# Interface swaps in a minibinder against bacterial single-stranded DNA-binding protein

The target was a bacterial single-stranded DNA-binding protein: MYLNKAMIFGNLTRDPELKALPSGMQVCSMSLATNRVYNDRDGKRQESTDYHNVVVFGKQADTCAKYLFKGSSAYVEGRMQTRSWEKDGQKQYRTEIIAERVQFGPKNSGGGAPTGQDKGSSEDNRSALPDYPEEEINPEDIPF

The starting binder was: SSDEIEYMIDILAFMLDILADQLRRSKSPARKAELMEEMDMLSKELREMEREAEEEERRERHHQ

Predicted complex (target, then binder):
């Protein structure tokens, strides 16, 4: 039995980048930041941020590029893929989440605001999320 | 470069695996048709990348 799943919720670090392959397939590249809060060994509260490369393809790619921007919150569920190659004799690695499902965060109600720096760091994002992840969501079902 | 071609082949194959899984789970005929169309697009792209990989190998053998 094999398992490869990743589920993250975070904020976009930049505007989505939409591209089309020669075949016409849409691909959207995103970078999401996730935060972790913990106590260090001295008992002091600390915060750590991890960054994730996300690739969305197909119909969801166009939707992501249209509705998300820097600072937007999003839930991403997919499968991880790590690629390696050599550059100047050294191995390089890139890990990406290939999205199966993207759900937009509730704070996208301000969708007319293109800058994400005022929105993306809001602590409200956690309290607004439903506890019930769903199957693939089409654009009509996404809460804004 | 042959590394870039191999990377594209791998990611296209990975995307096809995802679509195939979604096709198996889908109950909607309309959704199935969309998935099959997307899989056809990616399959054509993958075949093109595989052809480019073979051409790159031939060029390398010709130089060496």
């Amino acid at each position: 039995m094999y398992l490869n799943k990743a589920m993250i919720f975070g904020n976009l670090t930049r505007d989505p980048e939409l591209k089309a392959l020669p075949s016409g397939m849409q691909v959207c590249s995103m970078s999401l930041a996730t935060n972790r809060v913990y106590n260090d060994r001295d008992g002091k509260r600390q915060e750590s941020t991890d960054y994730h490369n996300v690739v969305v393809f197909g119909k969801q790619a166009d939707t992501c590029a249209k509705y998300l921007f820097k600072g937007s919150s999003a839930y991403v569920e997919g499968r991880m893929q790590t690629r390696s190659w050599e550059k100047d004799g050294q191995k390089q690695y890139r890990t990406e989440i290939i999205a199966e499902r993207v759900q937009f965060g509730p704070k996208n109600s301000g969708g007319g605001a293109p800058t994400g720096q005022d929105k993306g760091s809001s602590e409200d994002n956690r309290s607004a999320l439903p506890d019930y992840p769903e199957e693939e969501i089409n654009p009509e079902d996404i809460p804004f | 470069s042959s590394d870039e071609i191999e990377y594209m082949i791998d990611i296209l194959a990975f995307m096809l695996d995802i679509l195939a899984d979604q096709l198996r789970r889908s109950k909607s005929p309309a959704r199935k048709a969309e998935l099959m169309e997307e899989m056809d697009m990616l399959s054509k792209e993958l075949r093109e990348m595989e052809r480019e990989a073979e051409e790159e190998e031939r060029r390398e053998r010709h130089h060496q």

Every structure and outcome described here was predicted by computation, and none was measured.

## The two helices and their partners

Trial 1 put histidine in place of the binder's Tyr7 and glutamate in place of Met41. Tyr7 had rested on the target's Arg83 and hydrogen-bonded to Glu96, while Met41 lay along target residues Ser23 to Met25. The variant scored below the starting design, which remained the baseline. No reliable binding mode emerged to show which swap was responsible.

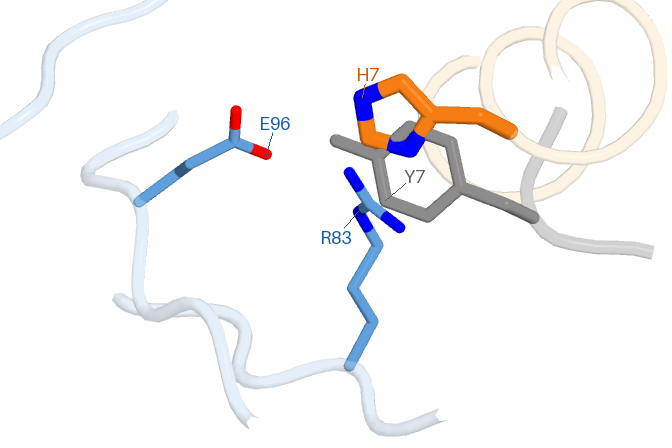
Histidine in place of Tyr7 near the target's Arg83 and Glu96, with the old side chain gray, the new one orange and target residues blue. Dashes in these pictures mark polar contacts in a single prediction; the text counts only contacts that most of the models share.

Trial 2 placed leucine in place of Met15, which touched the target's Phe57, and lysine in place of Arg31, which had no lasting partner. Predicted affinity fell sharply, and the binder's placement became uncertain. Since only Met15 had been in steady contact, losing its flexible, unbranched chain was the likelier cause.

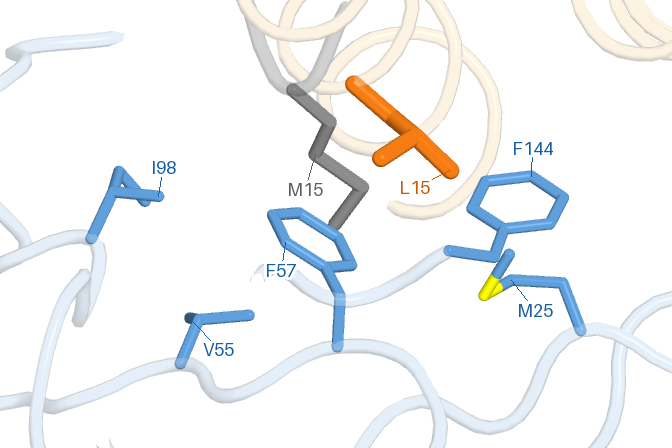
Leucine in place of Met15 near the target's Phe57 and Ile98.

Trial 3 tested glycine in place of Leu19, another neighbor of the target's Phe57, and isoleucine in place of Met41, beside the target's Met25. This design came out far behind in the prediction, without a convincing complex. Glycine removes a side chain and loosens helices, and either effect could have contributed.

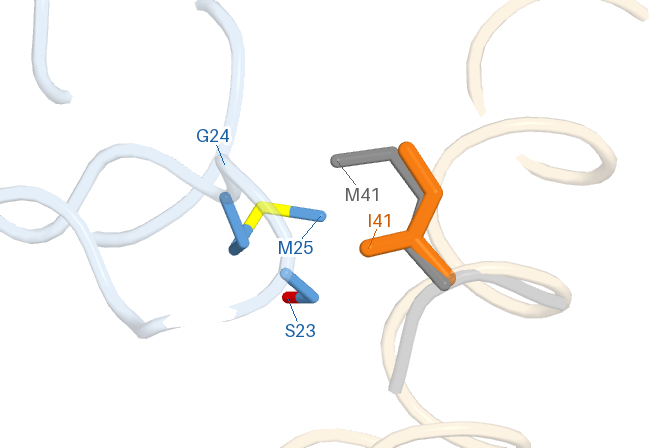
Isoleucine in place of Met41 beside the target's Ser23, Gly24 and Met25.

Trial 4 put glutamine in place of Met41 and asparagine in place of Glu45. Both original residues had met the target's loop at Ser23, Glu45 through hydrogen bonds. The variant scored far below the baseline and could not be placed reliably, leaving the reason open.

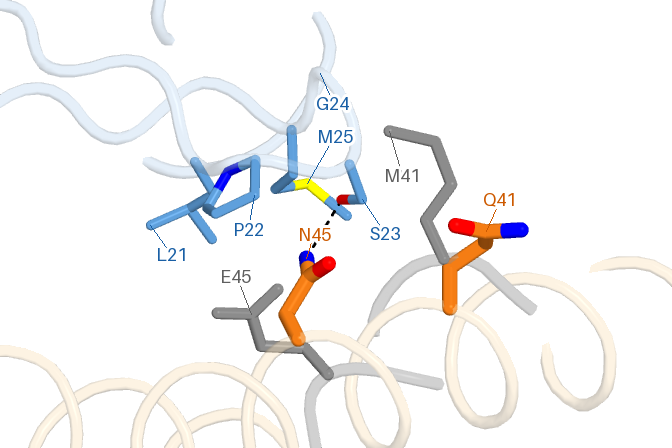
Glutamine in place of Met41 and asparagine in place of Glu45, along target residues Leu21 to Met25.

## The first helix and the target's strands

Trial 5 introduced asparagine in place of Ile11 and glutamate in place of Phe14. Both had leaned on the target's Ile98, and Phe14 also covered Arg79, Met80 and Gln81. Predicted affinity fell. No dependable arrangement was found, perhaps because two polar side chains covered Ile98 poorly.

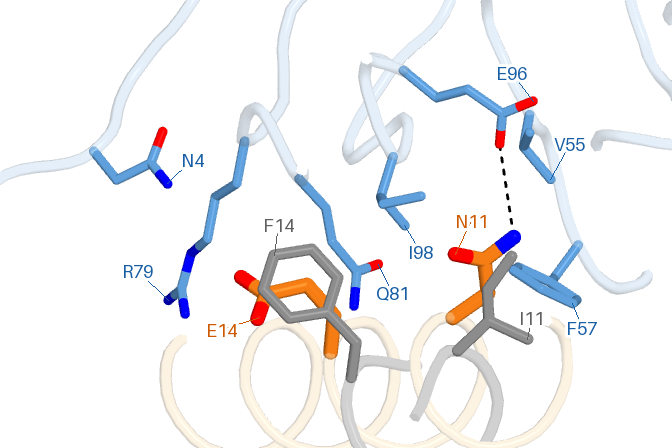
Asparagine in place of Ile11 and glutamate in place of Phe14, near the target's Arg79, Gln81 and Ile98.

Trial 6 put arginine in place of Ile11 and methionine in place of Ile18. Both isoleucines had touched the target's Ile98, with Ile18 also reaching Phe57, Arg79 and Glu100. The design scored far above the baseline and replaced it.

The binder shifted on the target. Its Arg11 lay against the target's Val55 and Phe57 and formed a salt bridge with Glu96, despite the nearby positive charge of Arg94. Met18 kept its predecessor's partners except Phe57. The binder's Met8 gained the target's Val27 and Phe57, and its Leu12 gained the target's Leu21, while its Leu19 and Met41 lost packing. Arginine plausibly suited a hydrophobic patch bordered by an acid, having a long nonpolar stem and a positive tip, but neither swap was tested alone.

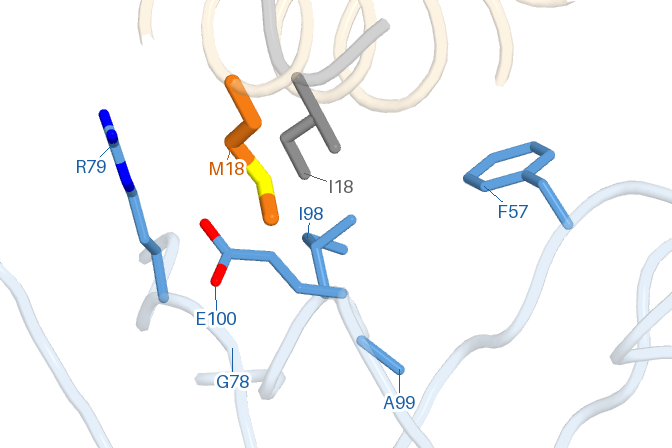
Methionine in place of Ile18 near the target's Phe57, Arg79, Ile98 and Glu100.

Trial 7 combined histidine in place of Tyr7, now hydrogen-bonded to the target's Arg94 and Glu96, with threonine in place of Phe14, which covered target residues Arg79 to Gln81 and Ile98. The variant scored about level with the baseline and was not kept. His7 hydrogen-bonded to the target's Arg83 and Glu96, while Thr14 bonded to the target's Gln81 and still touched Ile98. These bonds, with a new salt bridge from the binder's Asp17 to the target's Arg79, may have offset the lost aromatic packing.

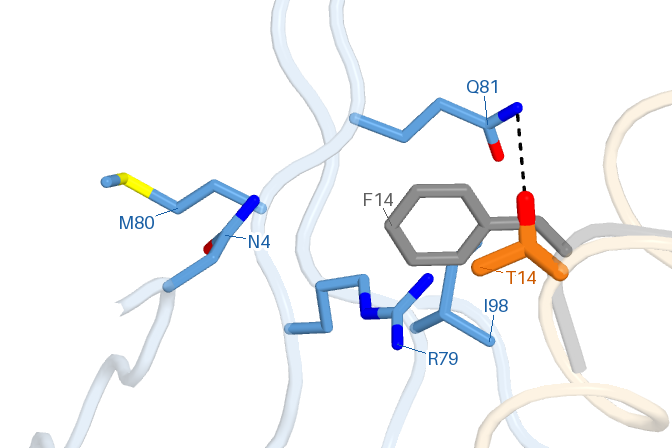
Threonine in place of Phe14 near the target's Gln81 and Ile98.

Trial 8 put tryptophan in place of both Asp3, which grazed the target's Arg83, and Asp21, which formed a salt bridge with the target's Arg79. The result was expected to be a much weaker binder and had no well-defined position. Trading a charge pair for a bulky ring was one possible cause.

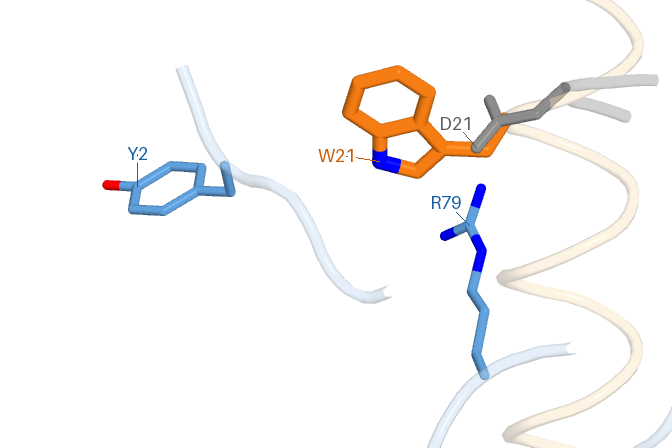
Tryptophan in place of Asp21 near the target's Tyr2 and Arg79.

Trial 9 used alanine in place of Asp3 and lysine in place of Glu52, which had only brushed the target's Arg83 and Pro22, respectively. It came out behind in the prediction. Neither new residue held a contact. The binder's Leu19 and Met41 regained some packing, but Met8 lost the target's Leu21, Val27 and Phe57, suggesting an indirect cost.

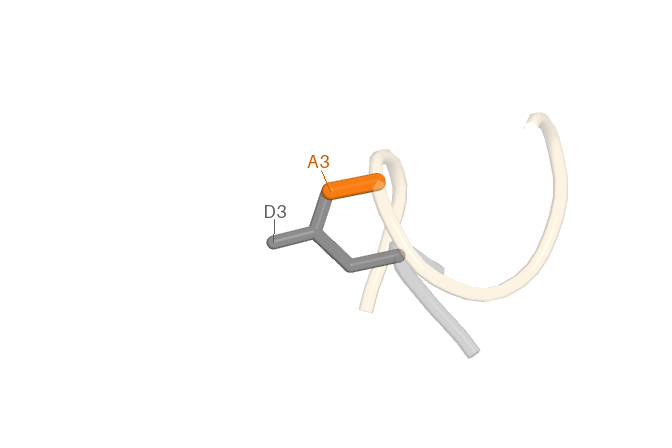
Alanine in place of Asp3, with no target residue close enough to draw.

Trial 10 put glutamine in place of Phe14 and valine in place of Arg25. The ring had rested on the target's Arg79 and its neighbors, while Arg25 held a like charge near that arginine. Predicted affinity fell steeply, and no trustworthy complex formed. Any relief from repulsion was apparently outweighed, perhaps because glutamine reproduced neither the ring's packing nor threonine's compensating bond.

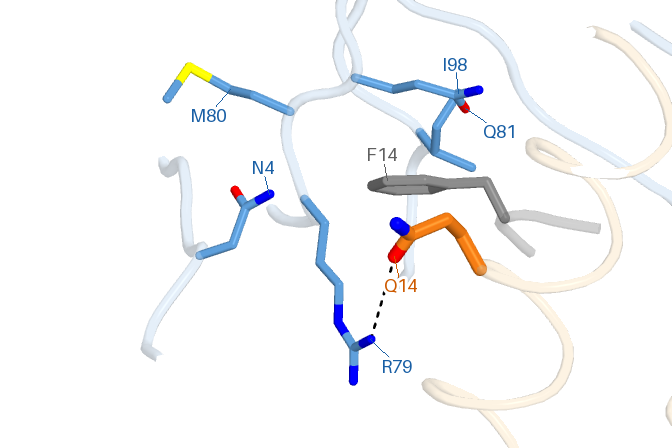
Glutamine in place of Phe14 near the target's Arg79, Gln81 and Ile98.

Trial 11 paired histidine in place of Tyr7 with tyrosine in place of Arg11, changing two partners of the target's Glu96. The variant scored below the baseline. The binder moved, leaving His7 scarcely touching the target's Arg83. Tyr11 met that arginine and hydrogen-bonded to Glu96, but lacked the salt bridge and the packing on the target's Val55 and Phe57. Those losses, with reduced packing by the binder's Met8, probably mattered.

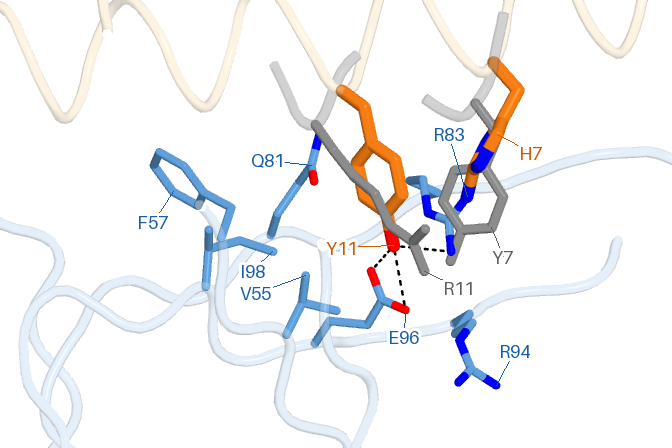
Histidine in place of Tyr7 and tyrosine in place of Arg11, near the target's Phe57, Arg83 and Glu96.

## Position 45 and the target's Ser23 loop

Trial 12 tested glutamine in place of Met18, which lay on the target's Arg79, Ile98 and Glu100, and tyrosine in place of Glu45, which hydrogen-bonded to the target's backbone from Ser23 to Met25. It came out far behind in the prediction, with its placement unresolved. A polar group beside Ile98 or a large ring against the loop could have been responsible.

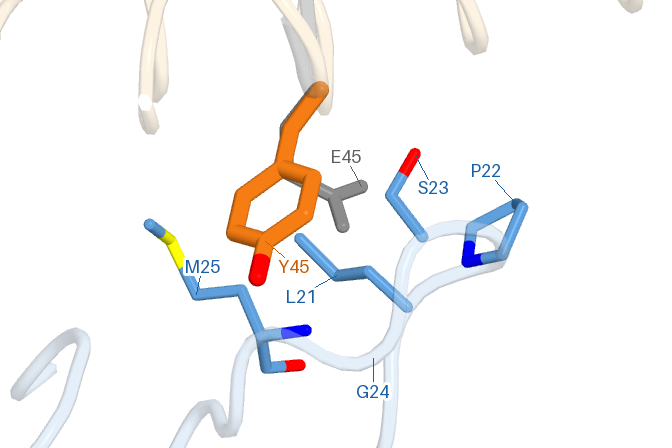
Tyrosine in place of Glu45, overlaid on the baseline's pose beside target residues Leu21 to Met25.

Trial 13 put methionine in place of Leu12, which touched the target's Leu21 and Phe57, and histidine in place of the loop-binding Glu45. Predicted affinity fell. Met12 kept the same partners, while His45 lay along the loop but hydrogen-bonded only to the target's Ser23. The ring may have fitted poorly, though the contacts did not settle the cause.

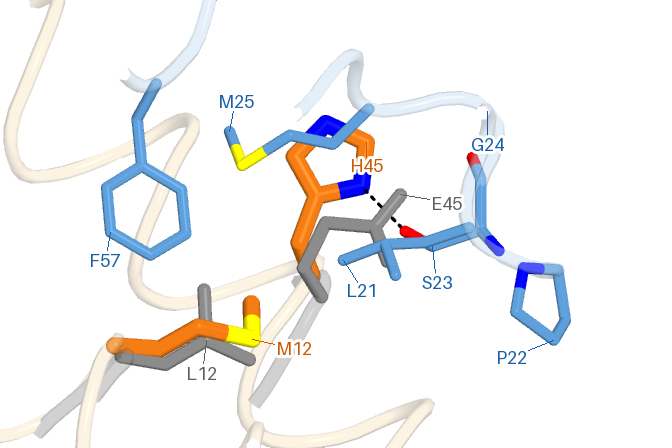
Methionine in place of Leu12 and histidine in place of Glu45, near the target's Leu21, Ser23 and Phe57.

Trial 14 introduced glutamate in place of Met41, by now only grazing the target's Met25, and alanine in place of Glu45, with its hydrogen bonds to the loop. Predicted affinity rose, and this design became the baseline. Glu41 remained marginal, and Ala45 simply rested on the target's Met25. The hydrogen bonds were evidently dispensable. Alanine may have helped by favoring the helix and avoiding the cost of burying a charge, although Glu41 could also have contributed.

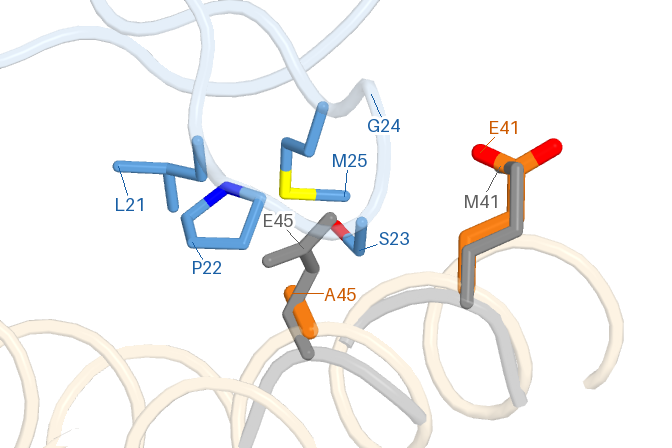
Glutamate in place of Met41 and alanine in place of Glu45, along target residues Leu21 to Met25.

## The flanks and the Met25–Phe57 patch

Trial 15 put histidine in place of Tyr7, which rested on the target's Arg83, and glutamate in place of Met49, which rested on the target's Pro22. Predicted affinity was essentially unchanged, and the baseline stayed. His7 preserved its contact, whereas Glu49 only skimmed the target's Leu21 and Pro22, suggesting some tolerance at both flanks.

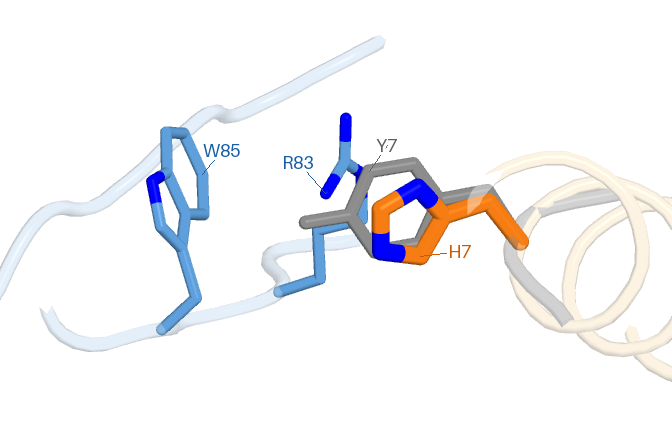
Histidine in place of Tyr7 near the target's Arg83 and Trp85.

Trial 16 used arginine in place of Ala30, which had no steady partner, and phenylalanine in place of Leu42, which touched the target's Met25 and Phe57. The variant was expected to be a weaker binder. Phe42 kept both partners, but the binder's Met15 lost its packing and its Asp10 lost a salt bridge to the target's Arg83. The larger ring may have nudged the first helix away.

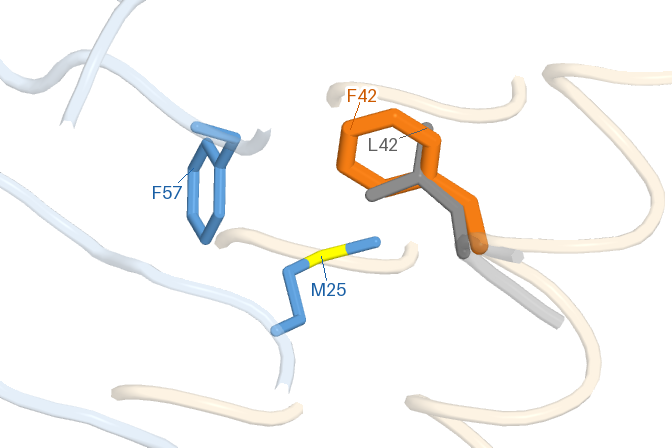
Phenylalanine in place of Leu42 near the target's Met25 and Phe57.

Trial 17 again put phenylalanine in place of Leu42, on that same patch, now with glutamate in place of Met49, beside the target's Pro22. It scored below the baseline. Phe42 retained leucine's partners, Glu49 made only glancing contact, and the binder's Asp10 again lost its salt bridge. Because Glu49 had been tolerated in trial 15, phenylalanine was the likelier cause.

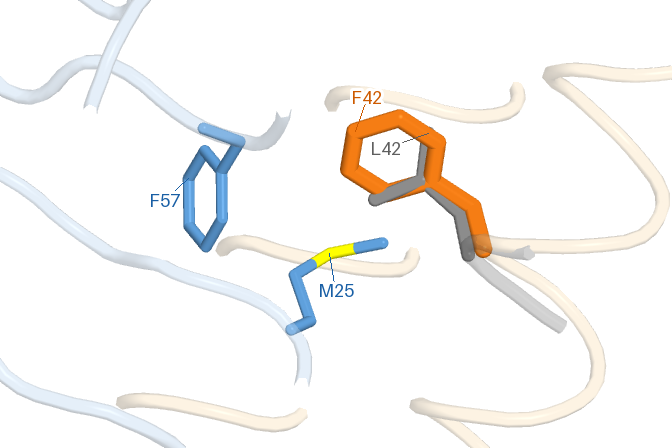
Phenylalanine in place of Leu42, with the target's Met25 and Phe57 alongside.

## The interface as a whole

The best design came from trial 14 and scored far above the start, carrying Arg11, Met18, Glu41 and Ala45.

Its sequence was: SSDEIEYMIDRLAFMLDMLADQLRRSKSPARKAELMEEMDELSKALREMEREAEEEERRERHHQ

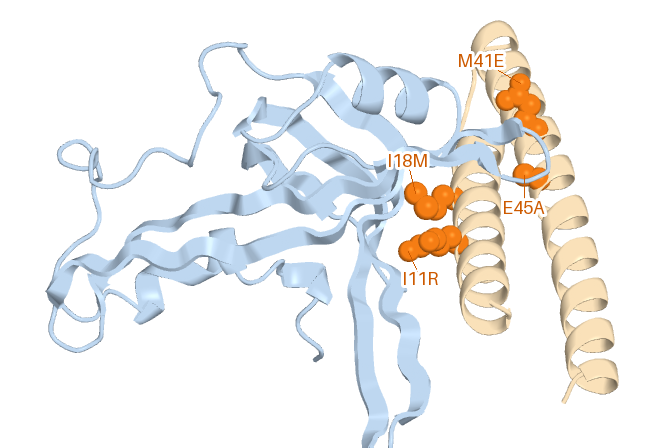
The final complex, with the target pale blue, the binder pale orange and side chains that differ from the start as orange spheres.

The predictions favored a binder whose Met8, Leu12, Phe14, Met15 and Met18 covered the target's hydrophobic surface around Leu21, Phe57 and Ile98. Complementary charges bordered this packing, with the binder's Asp10, Arg11 and Asp21 pairing with the target's Arg83, Glu96 and Arg79, respectively. On the second helix, they favored leucine at position 42 and a small alanine at 45, both against the target's Met25.

Histidine at binder position 7, threonine at 14 and glutamate at 49 were tolerated in some combinations. The predictions disfavored designs with rings at 11, 21, 42 or 45, glutamate or glutamine at 14, leucine at 15, glutamine at 18, glycine at 19 or asparagine at 45. Because every swap came in a pair, each single-position preference remained an inference.